# Fitting a minibinder to the strands and loops of a DUF2147 protein

A surface that mixes greasy side chains with charged ones poses a double problem: a binder must cover the hydrophobic parts while leaving the charges either paired or in water. This site, on a DUF2147 domain-containing protein from Xanthomonadales, spread that mixture across several strands and loops.

Target sequence: MRSFVLLMFALLLPCGAYAQQASPIGQWRTIDDHSGKPRSIVEVYANADGSLSARILRLLDLSKGANPPCDACRGALHGRPVVGMVIAWGLHADDGGWSGGRILDPDNGKEYAVKFTPVDGGRKLEVRGYVGVPMVGRTQVWQRE

Starting minibinder, 63 residues: MNMFDLYDENGKIDLEIFFEDFEKAFKNFLRRKEKGELSPSVEARILKEFEEGLEFIKKELEQ

A model of the two together, with the target as the first chain:
């Protein structure tokens, strides 16, 4: 009788696993869309208000060292180490994705509006950075780590 | 690394980058329309997005 109850309980959990695979939350290998080479590991996480942010966990492109300062960043971020830096914020759920956010490119200090869209069953993340309107932009595809 | 690289050396929108991305989006729209994957309201929204993008670029070029 106890084994039968455990089997019944396991069969009632498929919805949770399904929902979790469509989320941007987790660790991502970022890919340079010109060279196809991996650049960094980024963590996407939820804030207490339900919005998503992203931070650099480590660099895979070590050409400037393992944790260079952001010399191109403006204001308080100027000279801050890129490892641990929050590079995306303010993403909120909408129809089929996450939008309304900002993303900072630490290499040139430029900010863009950003959308995240999980694709390929949550194994990939489309990251669209844009200016003005969404059509004036470019998409990177990150790979779930 | 230039994550999106949307600007040229003069700080203007890089038109080559814009039209490359626009062409990909437009080809995908045509494929979805041919396959009957678009409701009329979704099709209208996508066409408006293309119009807004072209209008934004037109205004940027006039400045």
């Amino acid at each position: 009788m106890r084994s039968f109850v455990l089997l019944m309980f396991a069969l009632l959990l498929p919805c949770g696993a399904y929902a979790q695979q469509a989320s941007p939350i987790g660790q991502w290998r970022t890919i340079d869309d010109h060279s196809g080479k991996p650049r960094s590991i980024v963590e996407v996480y939820a804030n207490a208000d339900g919005s998503l942010s992203a931070r650099i966990l480590r660099l895979l492109d070590l050409s400037k060292g393992a944790n260079p300062p952001c010399d191109a960043c403006r204001g308080a971020l100027h000279g801050r180490p890129v490892v641990g830096m929050v590079i995306a914020w303010g993403l909120h759920a909408d129809d089929g994705g996450w939008s309304g956010g900002r993303i900072l490119d630490p290499d040139n200090g430029k900010e863009y509006a950003v959308k995240f869209t999980p694709v390929d069953g949550g194994r990939k993340l489309e990251v669209r950075g844009y200016v003005g309107v969404p059509m004036v932009g470019r998409t990177q595809v990150w790979q779930r780590e | 690394m230039n994550m999106f690289d949307l600007y040229d050396e003069n700080g203007k929108i890089d038109l080559e980058i814009f039209f490359e991305d626009f062409e990909k989006a437009f080809k995908n729209f045509l494929r979805r329309k041919e396959k009957g994957e678009l409701s009329p309201s979704v099709e209208a929204r996508i066409l408006k997005e293309f119009e807004e993008g072209l209008e934004f670029i037109k205004k940027e070029l006039e400045q």

Every binding effect described here was predicted by computer, as was every structure, and none was measured.

At the start, the binder's N-terminal loop lay against the target's strands, and its two helices met a hydrophobic target loop carrying V131, V133, M135 and V136. Each candidate was made from the working design, meaning the best so far, and compared with it.

## L6→Q and I13→L

This candidate scored below the starting design. Binder L6 had rested on target Y112, Y130 and G137, whereas glutamine only grazed the surface, and L13 lost isoleucine's contact with target V136. The binder also shifted, perhaps for want of hydrophobic support.

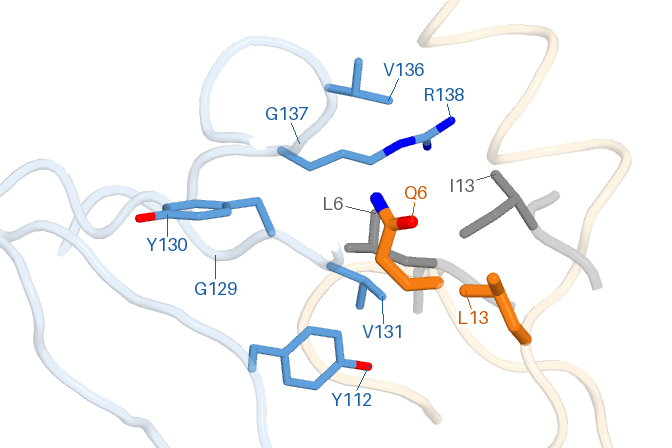
L6→Q and I13→L near target Y112, Y130 and V136, with old side chains gray, new ones orange and target residues blue. Each close-up shows one of several predicted models, with close polar atoms joined by dashes; a bond that most other predictions lack is treated as absent in the text.

## F4→H and L6→F

The pair scored far below the working design. Binder F4 had nestled among target I103, Y112, V127 and their neighbors, a setting that may suit polar histidine poorly. The candidate could not be placed reliably, so its new contacts were unknown.

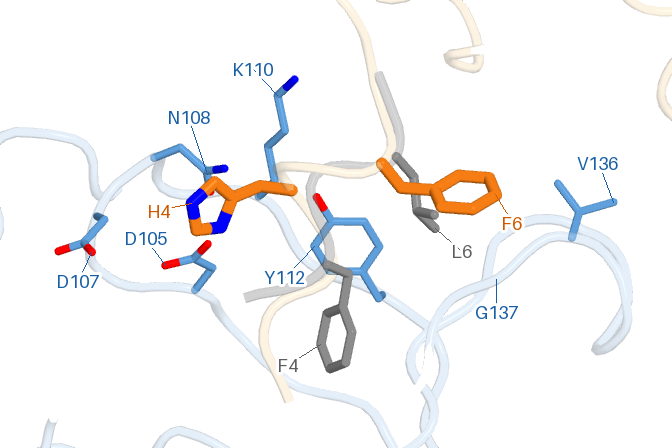
F4→H and L6→F laid onto the earlier pose, with target D105, Y112 and V136.

## F4→W and E52→I

These mutations put the score below the working design's. Tryptophan kept target I103, Y112 and G129 and added a backbone hydrogen bond to Y112, but lost V127, R128, R138 and Q140. The larger ring apparently fitted less well, although binder I52 made firmer contact with target V133.

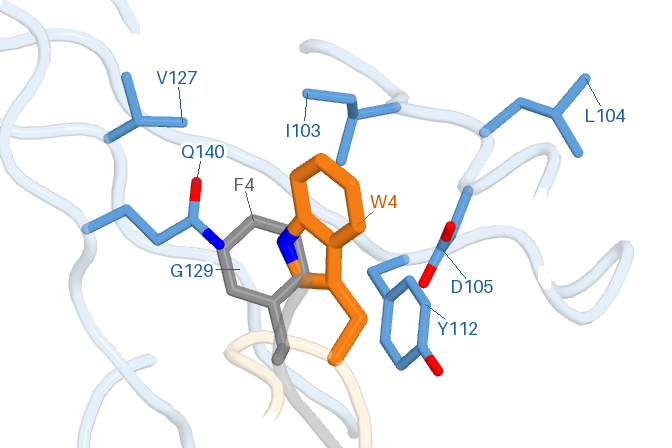
F4→W among target I103, Y112 and V127.

## L6→I and F50→N

The result scored below the working design. Binder I6 moved off target Y112 and Y130 toward V131, V136 and R138, while N50 hardly reached target M135, which phenylalanine had covered. Either loss of packing could have been responsible.

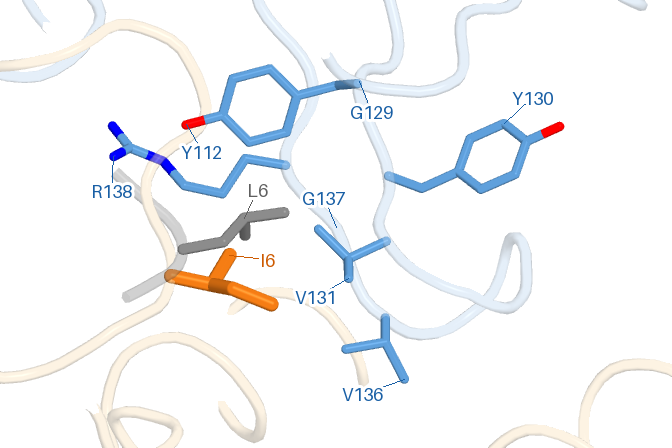
L6→I beside target Y112, Y130 and V136.

## N2→Y and N28→E

This candidate scored above the working design and replaced it. Where binder N2 had only brushed the target, tyrosine lay against target D107 and N108, and binder M1 switched its backbone hydrogen bond from target D107 to R39. Position 28 made no lasting contact, so the broad, partly polar ring was the likelier contributor, though it was not tested alone.

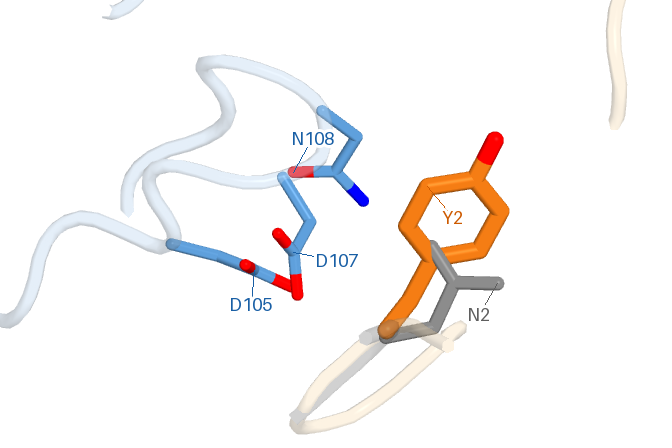
N2→Y with target D105, D107 and N108.

## I17→V and V42→Q

Scoring above the working design, these mutations were also carried forward. Valine met target R138, which isoleucine had not steadily touched, and that arginine gained a backbone hydrogen bond from binder F4 and packing from binder L6. Position 42 stayed off the interface. A closer fit around the arginine may have helped.

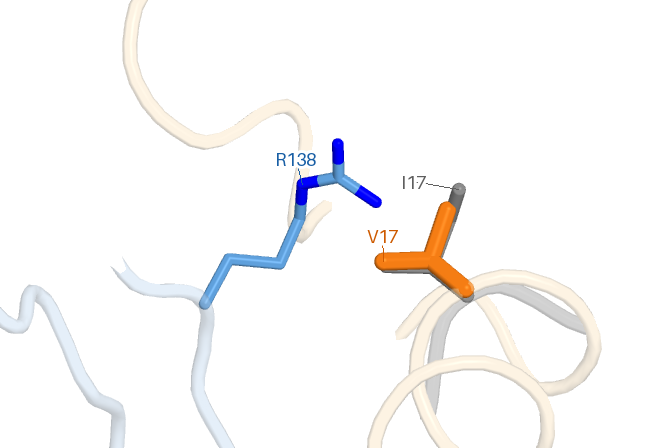
I17→V next to target R138.

## M3→L and D5→A

The candidate scored far below the working design. Leucine preserved methionine's packing on target I103 and D105 and its backbone hydrogen bonds, while binder position 5 remained peripheral. Binder F4 lost its bond to target R138 and binder I13 left target V136, but the contacts did not readily explain so large a drop.

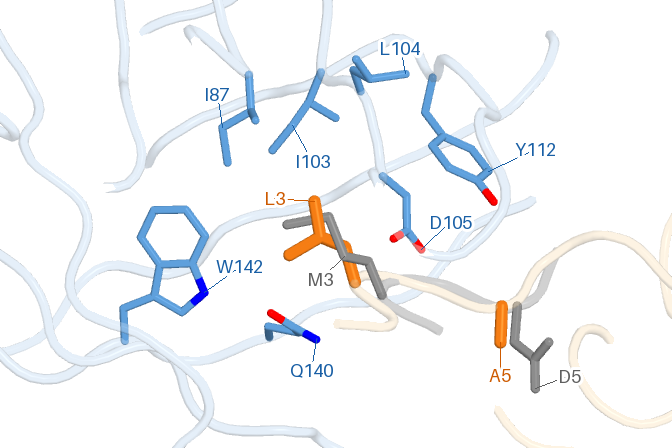
M3→L and D5→A near target I103, D105, Y112 and Q140.

## V17→G and E49→M

Here the score fell below the working design's. Lacking a side chain, G17 gave up most of valine's contact with target R138, and binder D21 moved its salt bridge from target R128 to R138. Binder M49 skimmed target M135 just as glutamate had. Glycine may also have loosened the helix.

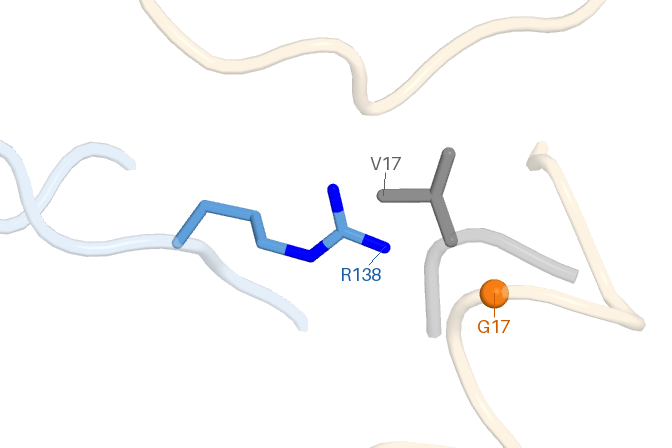
V17→G beside target R138.

## F4→Q and E52→Q

This pair scored below the working design. Binder Q4 abandoned the ring's broad packing for faint contact with target K110 and Y112, and the binder shifted. Although binder Q52 settled against target V133, that seemingly could not replace a hydrophobic anchor.

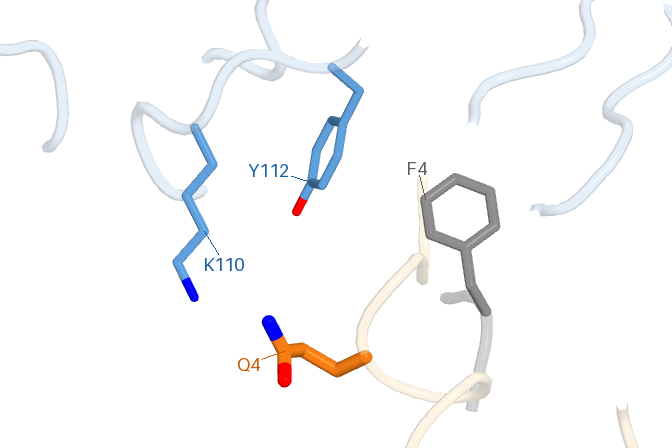
F4→Q near target K110 and Y112, with the old binder laid onto the new pose.

## M3→I, L6→F and Y7→F

Together these scored far below the working design. The original residues had covered target I103, K110, Y112 and Y130, among others, but no dependable arrangement emerged for the candidate. All three replacements were hydrophobic, suggesting that shape or the tyrosine hydroxyl mattered too.

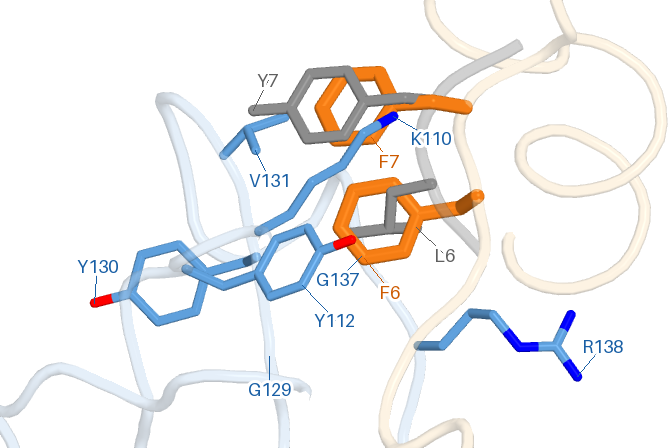
L6→F and Y7→F with target K110, Y112 and V131.

## F4→I and D5→T

The score landed far below the working design's. Isoleucine retained only target G129 and R138, losing I103, Y112, V127 and Q140, while binder T5 remained as marginal as aspartate. A short, branched side chain probably could not span the space the ring had filled.

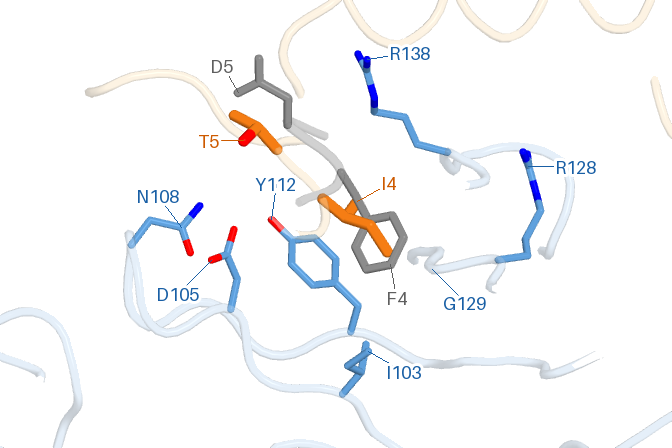
F4→I and D5→T among target I103, Y112, G129 and R138.

## M3→E, E49→K and G53→S

This candidate scored far below the working design and gave no trustworthy placement. Binder M3 had lain against target I103 and D105, so glutamate may have brought a negative charge beside a hydrophobic residue and another acid. The other mutations, bordering target M135, could also have contributed.

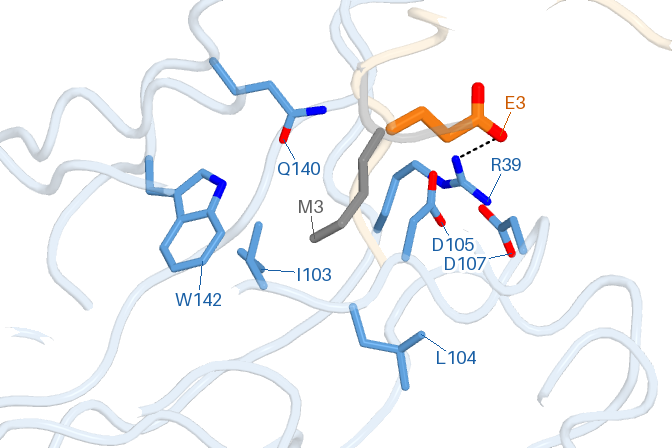
M3→E near target I103, D105 and Q140.

## Y2→F, Y7→F and V17→K

These too scored far below the working design, with the binder's position left uncertain. The mutations removed hydroxyls from rings that had touched target D107, N108 and K110, and put a positive charge where valine had met target R138. Lost polar interactions and repulsion were both plausible causes.

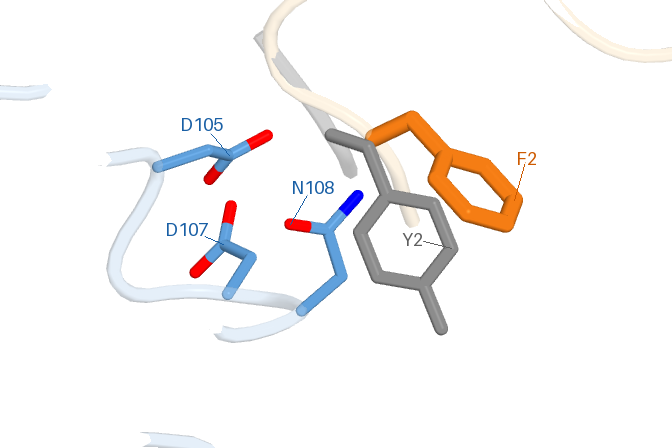
Y2→F beside target D105, D107 and N108.

## D14→N, A25→I and R31→W

The trio scored above the working design and was kept. Isoleucine reached target M135, which alanine had not, joining binder F22 and F50 around that greasy side chain. Binder L6 traded target R138 for V131, and binder F4 lost its backbone bond to that arginine. Positions 14 and 31 had no stable target contact, so fuller coverage of the methionine was the simplest, though unproven, explanation.

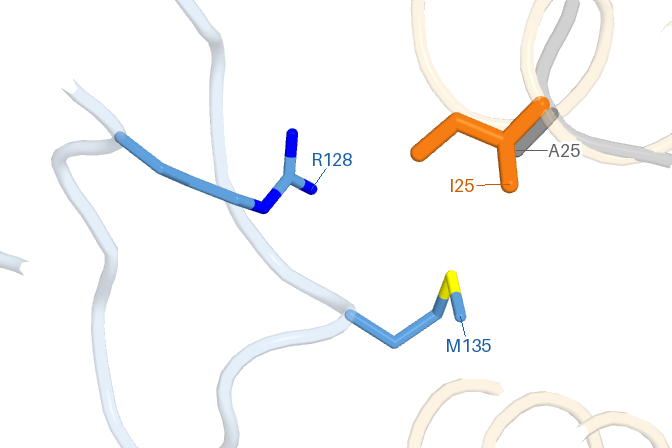
A25→I with target R128 and M135.

## V17→R, I25→V and F50→Y

This combination scored far below the new working design. Binder V25 and Y50 still touched target M135, but R17 set a positive charge close to target R138, which valine by then only grazed. Repulsion was a likely cost.

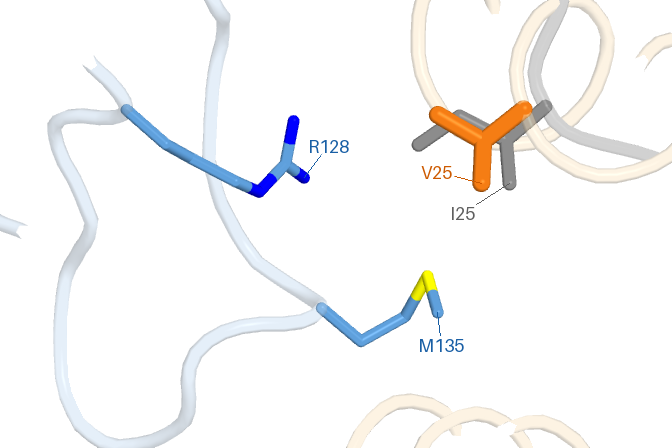
I25→V near target R128 and M135.

## M1→W and E49→I

The candidate scored below the working design. Tryptophan leaned on target D32 and R39 in place of methionine's backbone hydrogen bond to R39. Binder I49 engaged target M135 and L12, while binder E28 and I46 met the target's own F4 and M8. Added contact did not improve the prediction, for no obvious reason.

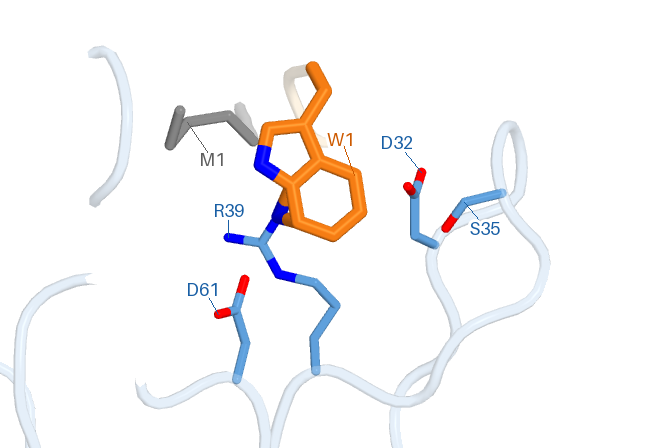
M1→W beside target D32 and R39.

## M3→Y and V17→D

With these mutations the score dropped far below the working design's. Binder D17 formed a salt bridge with target R138, but Y3 held only target D105, losing methionine's packing on I103 and backbone bond to Q140. Binder Y7 also left target Y112, suggesting that loop disruption outweighed the new charge pair.

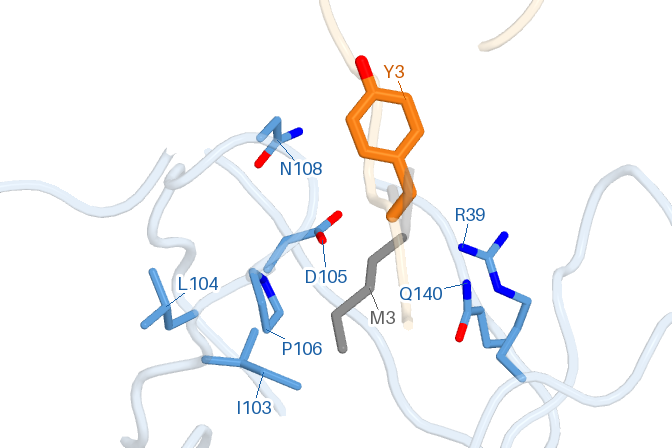
M3→Y among target I103, D105 and Q140.

## The resulting design

The best design carried N2→Y, D14→N, I17→V, A25→I, N28→E, R31→W and V42→Q. It scored far above the start, and its interface was predicted with confidence.

Final sequence: MYMFDLYDENGKINLEVFFEDFEKIFKEFLWRKEKGELSPSQEARILKEFEEGLEFIKKELEQ

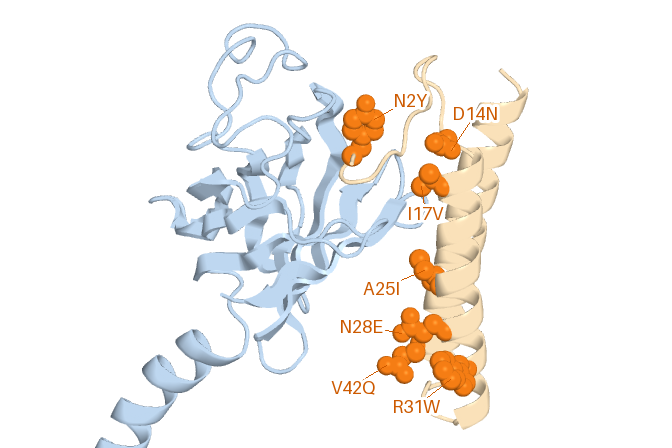
The final complex, with the target pale blue, the binder pale orange and side chains that differ from the start as orange spheres.

## What this target wanted from a binder

The predictions favored a closely fitted N-terminal loop on the binder. F4 supplied a phenyl ring against target I103, Y112 and V127, and flexible M3 combined packing with backbone hydrogen bonds to target D105 and Q140. Binder L6 and Y7 covered target Y112, while binder Y2 lay against target D107 and N108.

Elsewhere they favored hydrophobic cover: binder F22, I25 and F50 around target M135, and binder I13, F18, F56 and I57 around target V136. Binder D21 paired with target R128, and a small, neutral valine at binder position 17 sat near target R138.

The changes to avoid were replacements of binder M3, F4, L6 or Y7, even conservative ones, along with positive charge at position 17 and more polar residues at position 50. Every candidate carrying one scored lower, but mutations always came in groups, so their individual costs remained inferences.